# Side-chain changes at a nanobody interface with a HEAT repeat protein

The target is a HEAT repeat domain-containing protein from Planctomycetales, and the sequence used may be one domain of it. The binding site spans several helices and their connecting loops. All structures and outcomes here come from computational prediction, and none has been measured.

Target sequence: MPTLDEIKDTLWLYSTHQQNPSQVDEAHAALNGFGDLVIDGLIWGLQHSNIDLKLLALQLLQENFDDAKRALPAVRALITDDEDRLVRVTAINTLNVMGDSSCDLIPLLSPRLESDDDFERFLAAANLWRSSRSEDAYVVLRRESAQEGSPLAVMADDFLKNS

Starting nanobody: QVQLQESGGGLVQPGGSLRLSCAASGSDPDFEQQGWYRQAPGKQREQVATISSSGSKNYADSVKGRFTISRDNAKNTVYLQMNSLKPEDTAVYYCNAITLIRYFRIWFSWGQGTQVTVSS

Backbone model:
């Protein structure tokens, strides 16, 4: 029978900072046999102080796991000024991928529309436009889509046209 | 697959300067964000500086005013200019790149790291 400790050991094994997308695929494959406890392990990783565990857990939640939406409160909790910036932007992106449309995202993400980081602004705006049609989010997405030569501009334009 | 190669680390006296380079190679050099992290002995890796695809830059409070991140798109290279170095800046420095794959799938690339040692 799989245990939570075995899931934690697996997350540690794959959380090295020098891994690439194939590491996430391998971790996903290793966790497929652990059943119902996988999400509990991912939540533990999200709540851990180690940046590599947080990032791995976020990337794994972008894969398809049964019951993955149970982790959404833990993902939202990472979106704070105190959090490591890579973790924070990855958490915002993970909400987008998971399709989080909770009615309370406006207080969480609207401050991120004012971030000095245009990548963070874009990710927050995409989430708020999808979930609530926020007018402020629309302004950010439209502004970004108008910037020539930016990969974010292509994504913003595509997002506005297709959502 | 993207490969990142750091260079430019070394030993320097307090108050000195170093410039780190991170050259990217592989199939898709257009990153949504690139940056530098560092890890000191016995500590967790921490963010130092980031630069987005549109050129927006961010810095950790501990390095603001001393470090500058920049990018040369023609060379697919990101730089970290480190001035006024302190013993507290001693760490292995890792470059990082974030790619968004179609419809917001995020993944990361990391370099192997370069040692920076600031001591008298």
């Amino acid at each position: 029978m799989p245990t939570l400790d075995e899931i934690k050991d697996t997350l540690w094994l794959y959380s090295t900072h020098q891994q690439n997308p194939s590491q996430v695929d391998e971790a996903h494959a290793a966790l497929n046999g652990f059943g119902d406890l996988v999400i509990d392990g991912l939540i533990w990783g999200l709540q851990h102080s180690n940046i590599d565990l947080k990032l791995l857990a976020l990337q794994l939640l972008q894969e398809n796991f049964d019951d993955a939406k149970r982790a959404l409160p833990a993902v939202r909790a990472l979106i704070t000024d105190d959090e490591d910036r890579l973790v924070r932007v990855t958490a915002i992106n993970t909400l987008n991928v998971m399709g989080d449309s909770s009615c309370d995202l406006i207080p969480l993400l609207s401050p991120r529309l004012e971030s000095d980081d245009d990548f963070e602004r874009f990710l927050a705006a995409a989430n708020l436009w999808r979930s609530s049609r926020s007018e402020d989010a629309y302004v950010v997405l439209r502004r970004e889509s108008a910037q020539e030569g930016s990969p974010l501009a292509v994504m913003a334009d595509d997002f506005l046209k297709n959502s | 697959q993207v490969q990142l190669q750091e260079s430019g680390g070394g030993l320097v006296q307090p108050g000195g300067s170093l410039r780190l380079s991170c050259a990217a190679s592989g199939s898709d050099p257009d990153f949504e964000q690139q940056g530098w992290y560092r890890q000191a002995p016995g500590k967790q890796r921490e963010q130092v500086a980031t630069i987005s695809s549109s050129g927006s830059k961010n810095y950790a409070d501990s390095v603001k005013g001393r470090f500058t991140i920049s990018r040369d798109n023609a060379k697919n290279t990101v730089y970290l200019q480190m001035n006024s170095l302190k013993p507290e800046d001693t760490a292995v420095y890792y470059c990082n790149a974030i790619t968004l794959i179609r419809y917001f799938r995020i993944w990361f690339s990391w370099g192997q790291g370069t040692q920076v040692t600031v001591s008298s």

Both chains are numbered sequentially, without an antibody numbering scheme. Changes are always in the binder, and the residues they touch belong to the target. Each variant is built on, and compared with, the best design so far.

## 1. S53F+Y103F

S53 in CDR2 packs against target P151, while Y103 in CDR3 has no steady contact. The pair is predicted to be neutral and is not kept. F53 also reaches S150, but F103 still finds no partner, so the changes probably add little buried surface.

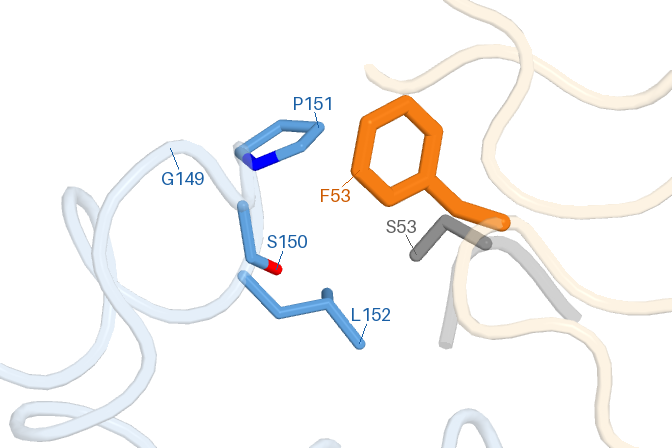
S53F near target S150 and P151, with the old side chain in gray, the new one in orange and target residues in blue. The close-ups each come from a single predicted structure, whose polar contacts are dashed; only those that persist from model to model count as bonds in the text.

## 2. I106L+F108L

In CDR3, I106 rests on target T90 and N93, with a backbone hydrogen bond to Q62. F108 touches L55, Q59, L86 and T90. These changes are predicted to be strongly beneficial and are carried forward. L106 keeps the same partners, L108 retains only L55 and Q59, and binder N58 gains hydrogen bonds to target D116. The leucines may let the whole nanobody seat better, though neither can be credited alone.

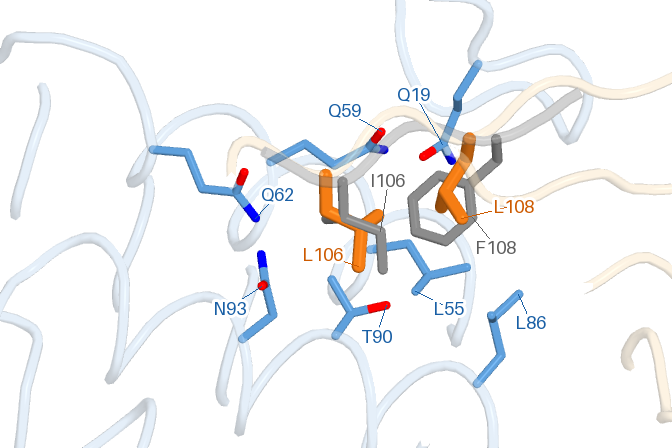
I106L and F108L among target L55, Q59, Q62, L86, T90 and N93.

## 3. S52T

S52 in CDR2 hydrogen-bonds to target D118. Threonine here is predicted to be deleterious and is not kept. T52 preserves the bond and adds packing, but binder N58 loses its hydrogen bonds to target D116. In this background, the extra methyl group may nudge CDR2 out of place.

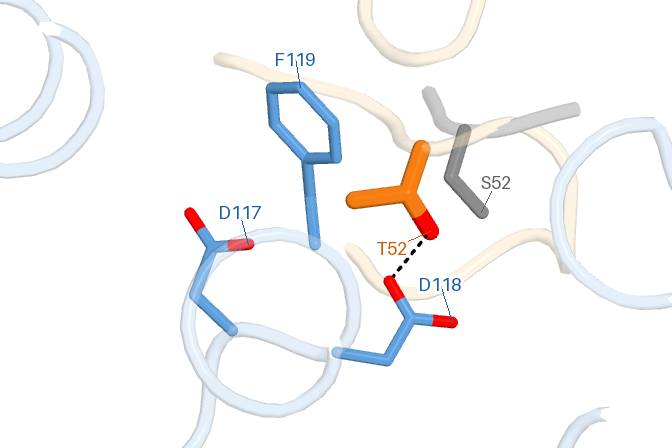
S52T beside target D117, D118 and F119.

## 4. D30L+F104L+L108F

D30 in CDR1 touches target P151, and L108 touches L55 and Q59. F104 in CDR3 packs against F122, L123 and F159, with its backbone bonded to N93. The predicted effect is strongly deleterious, and the variant is dropped. The model cannot place it reliably on the target. Losing the F104 ring and reversing an earlier change at 108 are both plausible causes.

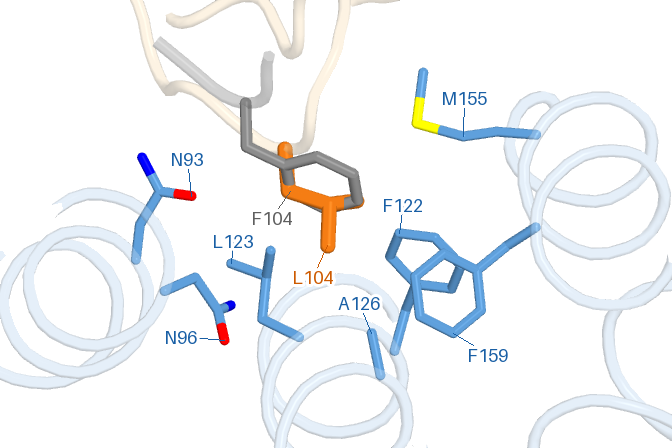
F104L with target N93, F122, L123 and F159.

## 5. S56R+N58K

In CDR2, S56 lies against target D118, while N58 touches R85 and hydrogen-bonds to D116. This pair is predicted to be strongly deleterious and is discarded. R56 forms a salt bridge with D118, but K58 only grazes D116 and D117, and binder S52 loses its bond to D118. Complementary charge apparently cannot replace short, well-placed hydrogen bonds here.

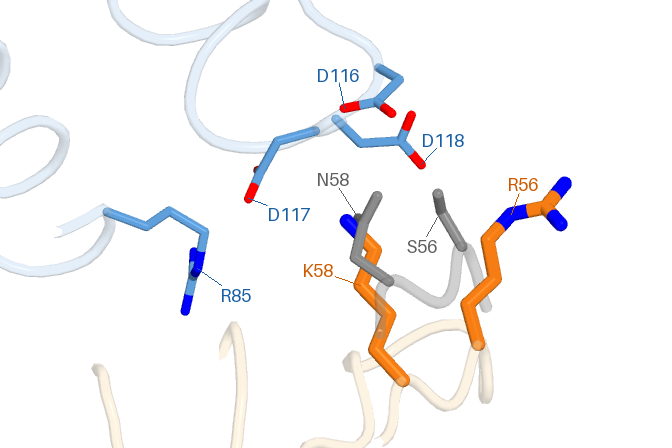
S56R and N58K facing target R85, D116, D117 and D118.

## 6. L106F+L108K

L106 sits on target T90 and N93, and L108 on L55 and Q59. Replacing both is predicted to be strongly deleterious, so the leucines stay. No reliable binding arrangement emerges. A ring may crowd position 106, and lysine may bring an unpaired charge against target L55.

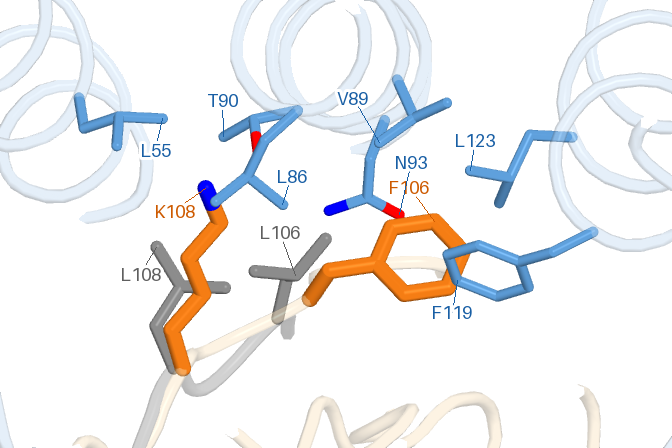
L106F and L108K laid onto the earlier design's pose, near target L55, L86, T90 and N93.

## 7. S54G

S54 in CDR2 hydrogen-bonds to target D118. Removing its side chain is predicted to be neutral, and serine is retained. G54 makes only marginal contact with D118, S150 and L152. The bond seems dispensable, perhaps because binder S52 also engages D118.

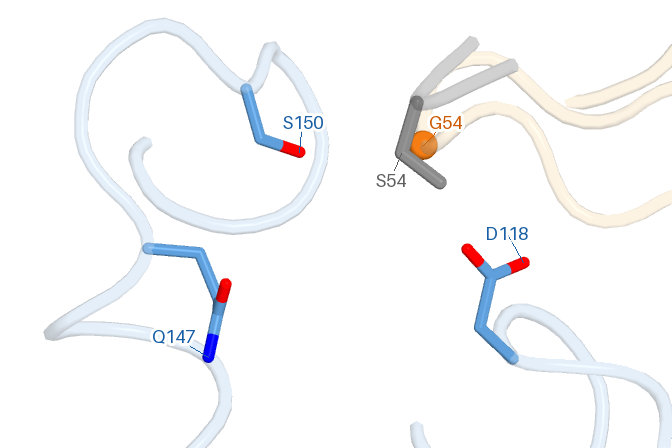
S54G near target D118, Q147 and S150.

## 8. S53L+L106N

S53 touches target P151, and L106 packs against T90 and N93. The combination is predicted to be strongly deleterious and is dropped. L53 still touches P151, while N106 trades its packing for hydrogen bonds to Q62 and N93. Binder N58 also loses its bonds to target D116. Since a bulky residue at 53 is tolerated in variant 1, lost nonpolar packing at 106 is the likelier cause.

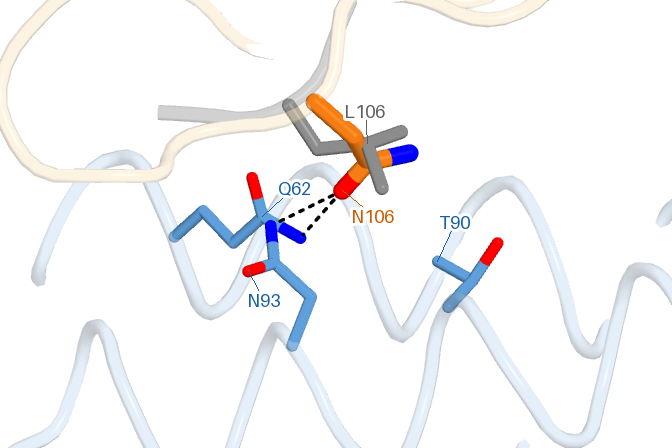
L106N with target Q62, T90 and N93.

## 9. L100I

L100 in CDR3 packs against target F119 and M155. Isoleucine is predicted to be neutral and is not adopted. It touches the same residues, suggesting that this hydrophobic patch accepts either branching pattern.

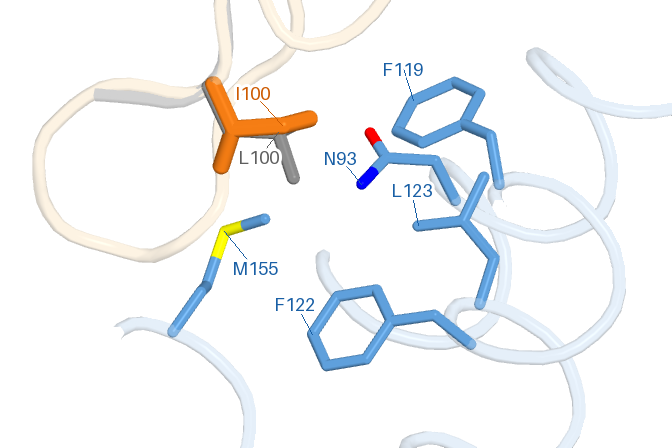
L100I near target F119, F122, L123 and M155.

## 10. D30V+E32Y+I98Y

In CDR1, D30 touches target P151, and E32 lies on F119 and M155. I98 in CDR3 contacts L86 and F119. Together the changes are predicted to be deleterious, and none is kept. V30 spreads onto F119 and M155, Y32 hydrogen-bonds to R85 and D117, and Y98 retains only L86. The nanobody shifts, and binder Q33, Y37 and Q44 lose contacts, possibly because two tyrosines overfill the space.

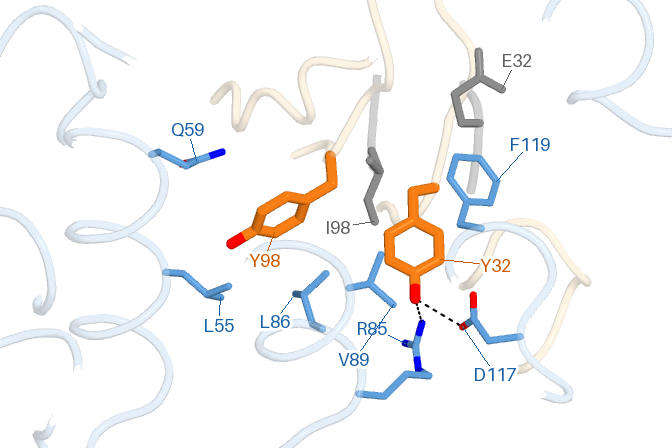
E32Y and I98Y among target R85, L86, V89, D117 and F119.

## 11. Q33D

Q33 in CDR1 hydrogen-bonds to target D117. Aspartate is predicted to be beneficial and joins the best design so far. D33 forms a salt bridge with R85 and packs against F119, while binder Y37 gains a hydrogen bond to target D84. Pairing with the arginine in this otherwise acidic region probably explains the gain.

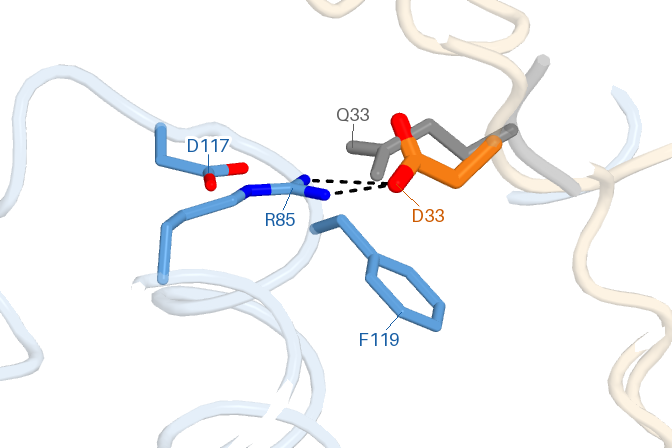
Q33D with target R85, D117 and F119.

## 12. L106R

L106 packs against target T90 and N93 and bonds to Q62 through its backbone. On its own, arginine is predicted to be strongly deleterious, and it is rejected. R106 gives up all three contacts for a salt bridge with D25. The long, charged side chain seems unable to occupy the leucine's place.

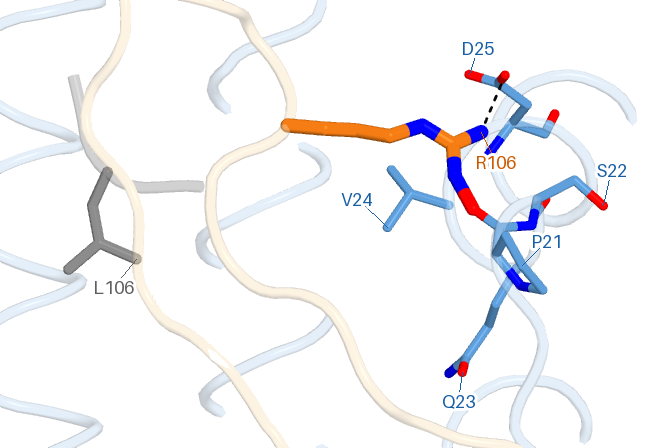
L106R near target P21, V24 and D25, with the old binder laid onto the new pose.

## 13. S52T+L100R+F104Y

S52 bonds to target D118, L100 touches F119 and M155, and F104 packs against F122, A126, M155 and F159. The predicted effect is deleterious, so the variant is set aside. T52 keeps its bond, but R100 retains only M155, and the Y104 ring only F159. Polar groups probably suit this hydrophobic surface poorly, although S52T may also contribute.

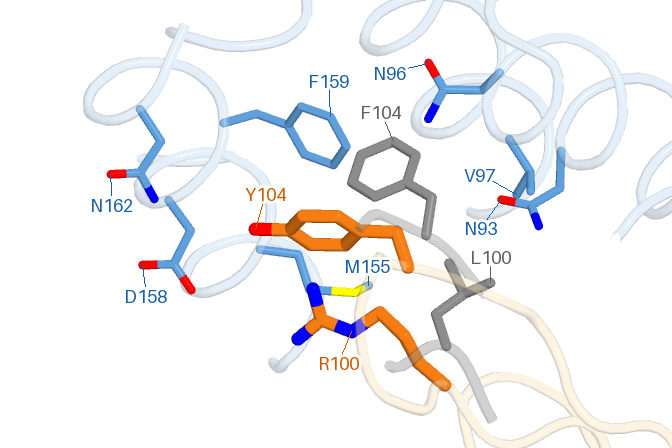
L100R and F104Y near target N93, M155 and F159.

## 14. D28T+S52T+W107R

D28 in CDR1 has no steady contact, S52 bonds to target D118, and W107 in CDR3 rests on P21. This set is predicted to be beneficial, and all three changes are carried forward. T28 remains unengaged, and T52 adds packing on D118. R107 touches V24 and forms salt bridges with D25 and E63. Because S52T alone is predicted to be deleterious in variant 3, these charge pairs are a plausible source of the gain, though W107R is not isolated.

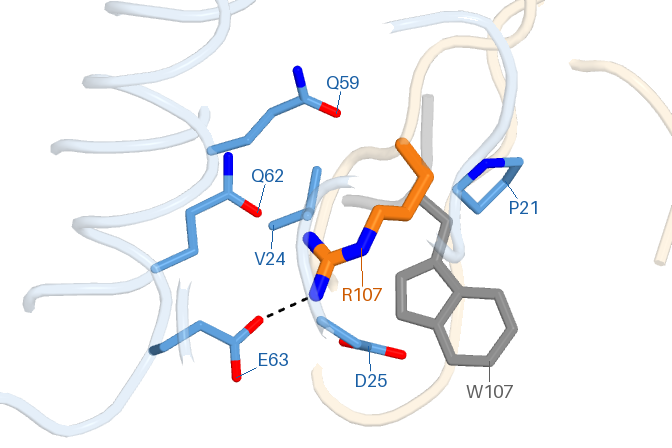
W107R with target P21, V24, D25 and E63.

## 15. E32L+S109F

E32 lies against target F119, while S109 in CDR3 only skims N20 and P21. The pair is predicted to be beneficial and enters the best design so far. L32 packs against F119, P151, L152 and M155, and F109 rests on P21. Either change may help by covering nonpolar surface, and E32L also removes a charge from a hydrophobic patch.

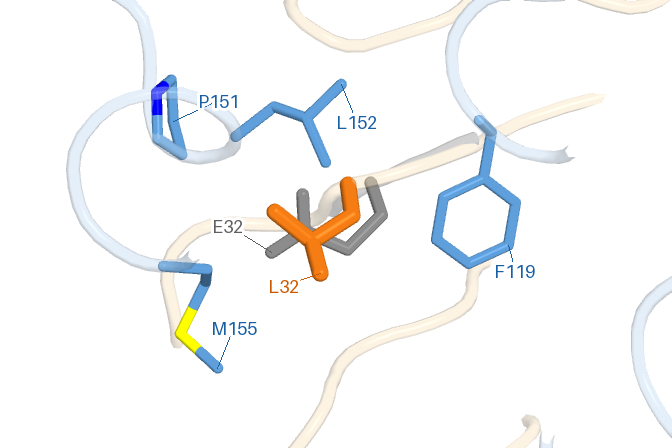
E32L among target F119, P151, L152 and M155.

## 16. S53V+S56T+F104G

S53 touches target P151 and bonds to the L152 backbone, while S56 bonds to the D116 backbone. F104 packs against N93, N96, F122, L123, A126 and F159. The combination is predicted to be deleterious and is not kept. V53 and T56 lose their hydrogen bonds, and G104 retains only its backbone bond to N93. Removing the ring probably matters, but the CDR2 losses may share the cost.

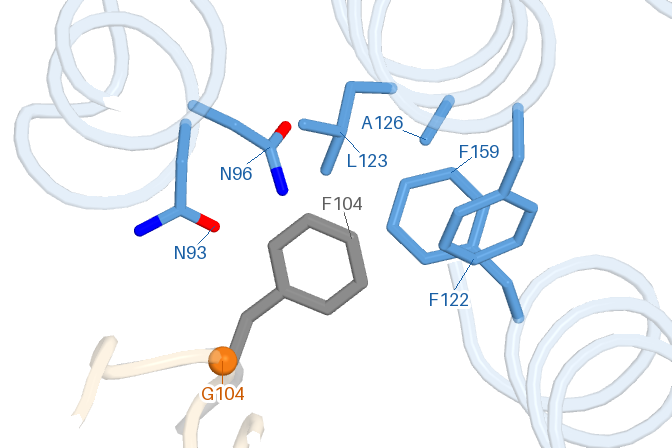
F104G with target N93, N96, F122, L123, A126 and F159.

## Final design and interface requirements

The overall best design is variant 15, which is predicted to be far better than the start. It carries D28T+E32L+Q33D+S52T+I106L+W107R+F108L+S109F, and its interface is modelled with confidence.

Final sequence: QVQLQESGGGLVQPGGSLRLSCAASGSTPDFLDQGWYRQAPGKQREQVATITSSGSKNYADSVKGRFTISRDNAKNTVYLQMNSLKPEDTAVYYCNAITLIRYFRLRLFWGQGTQVTVSS

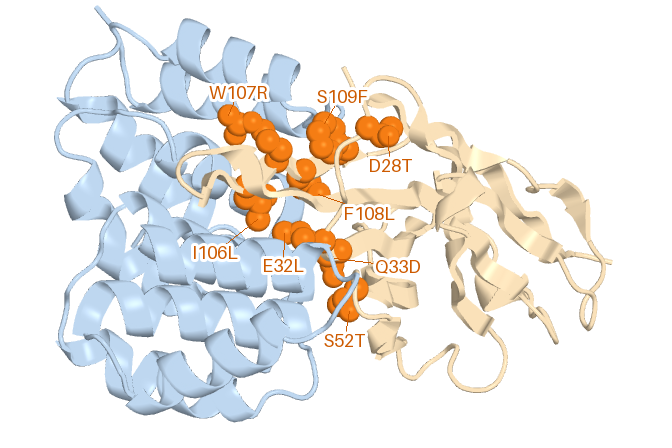
The final complex, with the target in pale blue, the binder in pale orange and side chains that differ from the start as orange spheres.

The predictions favor hydrophobic coverage of the target helices. Binder F104 covers target F122, L123, A126 and F159, and every variant replacing it fares worse, although each includes other changes. Aliphatic residues at binder positions 32, 98 and 100 suit the surface around target F119 and M155. Leucines are favored at 106, against target T90 and N93, and at 108, which ends up against target L86. Binder F109 covers target P21.

Among polar contacts, the predictions favor aspartate at binder position 33, paired with target R85, and short hydrogen-bonding side chains in CDR2 facing target D116 and D118. Arginine at binder 107 is compatible with the site, though its salt bridges do not persist in the final model.

The predictions disfavor arginine, and probably asparagine, at binder 106, long basic residues at 56 and 58 together, and combinations that put tyrosines at 32 and 98 or polar groups at 100 and 104. On this target, a new salt bridge appears useful only when the surrounding packing and hydrogen bonds largely survive.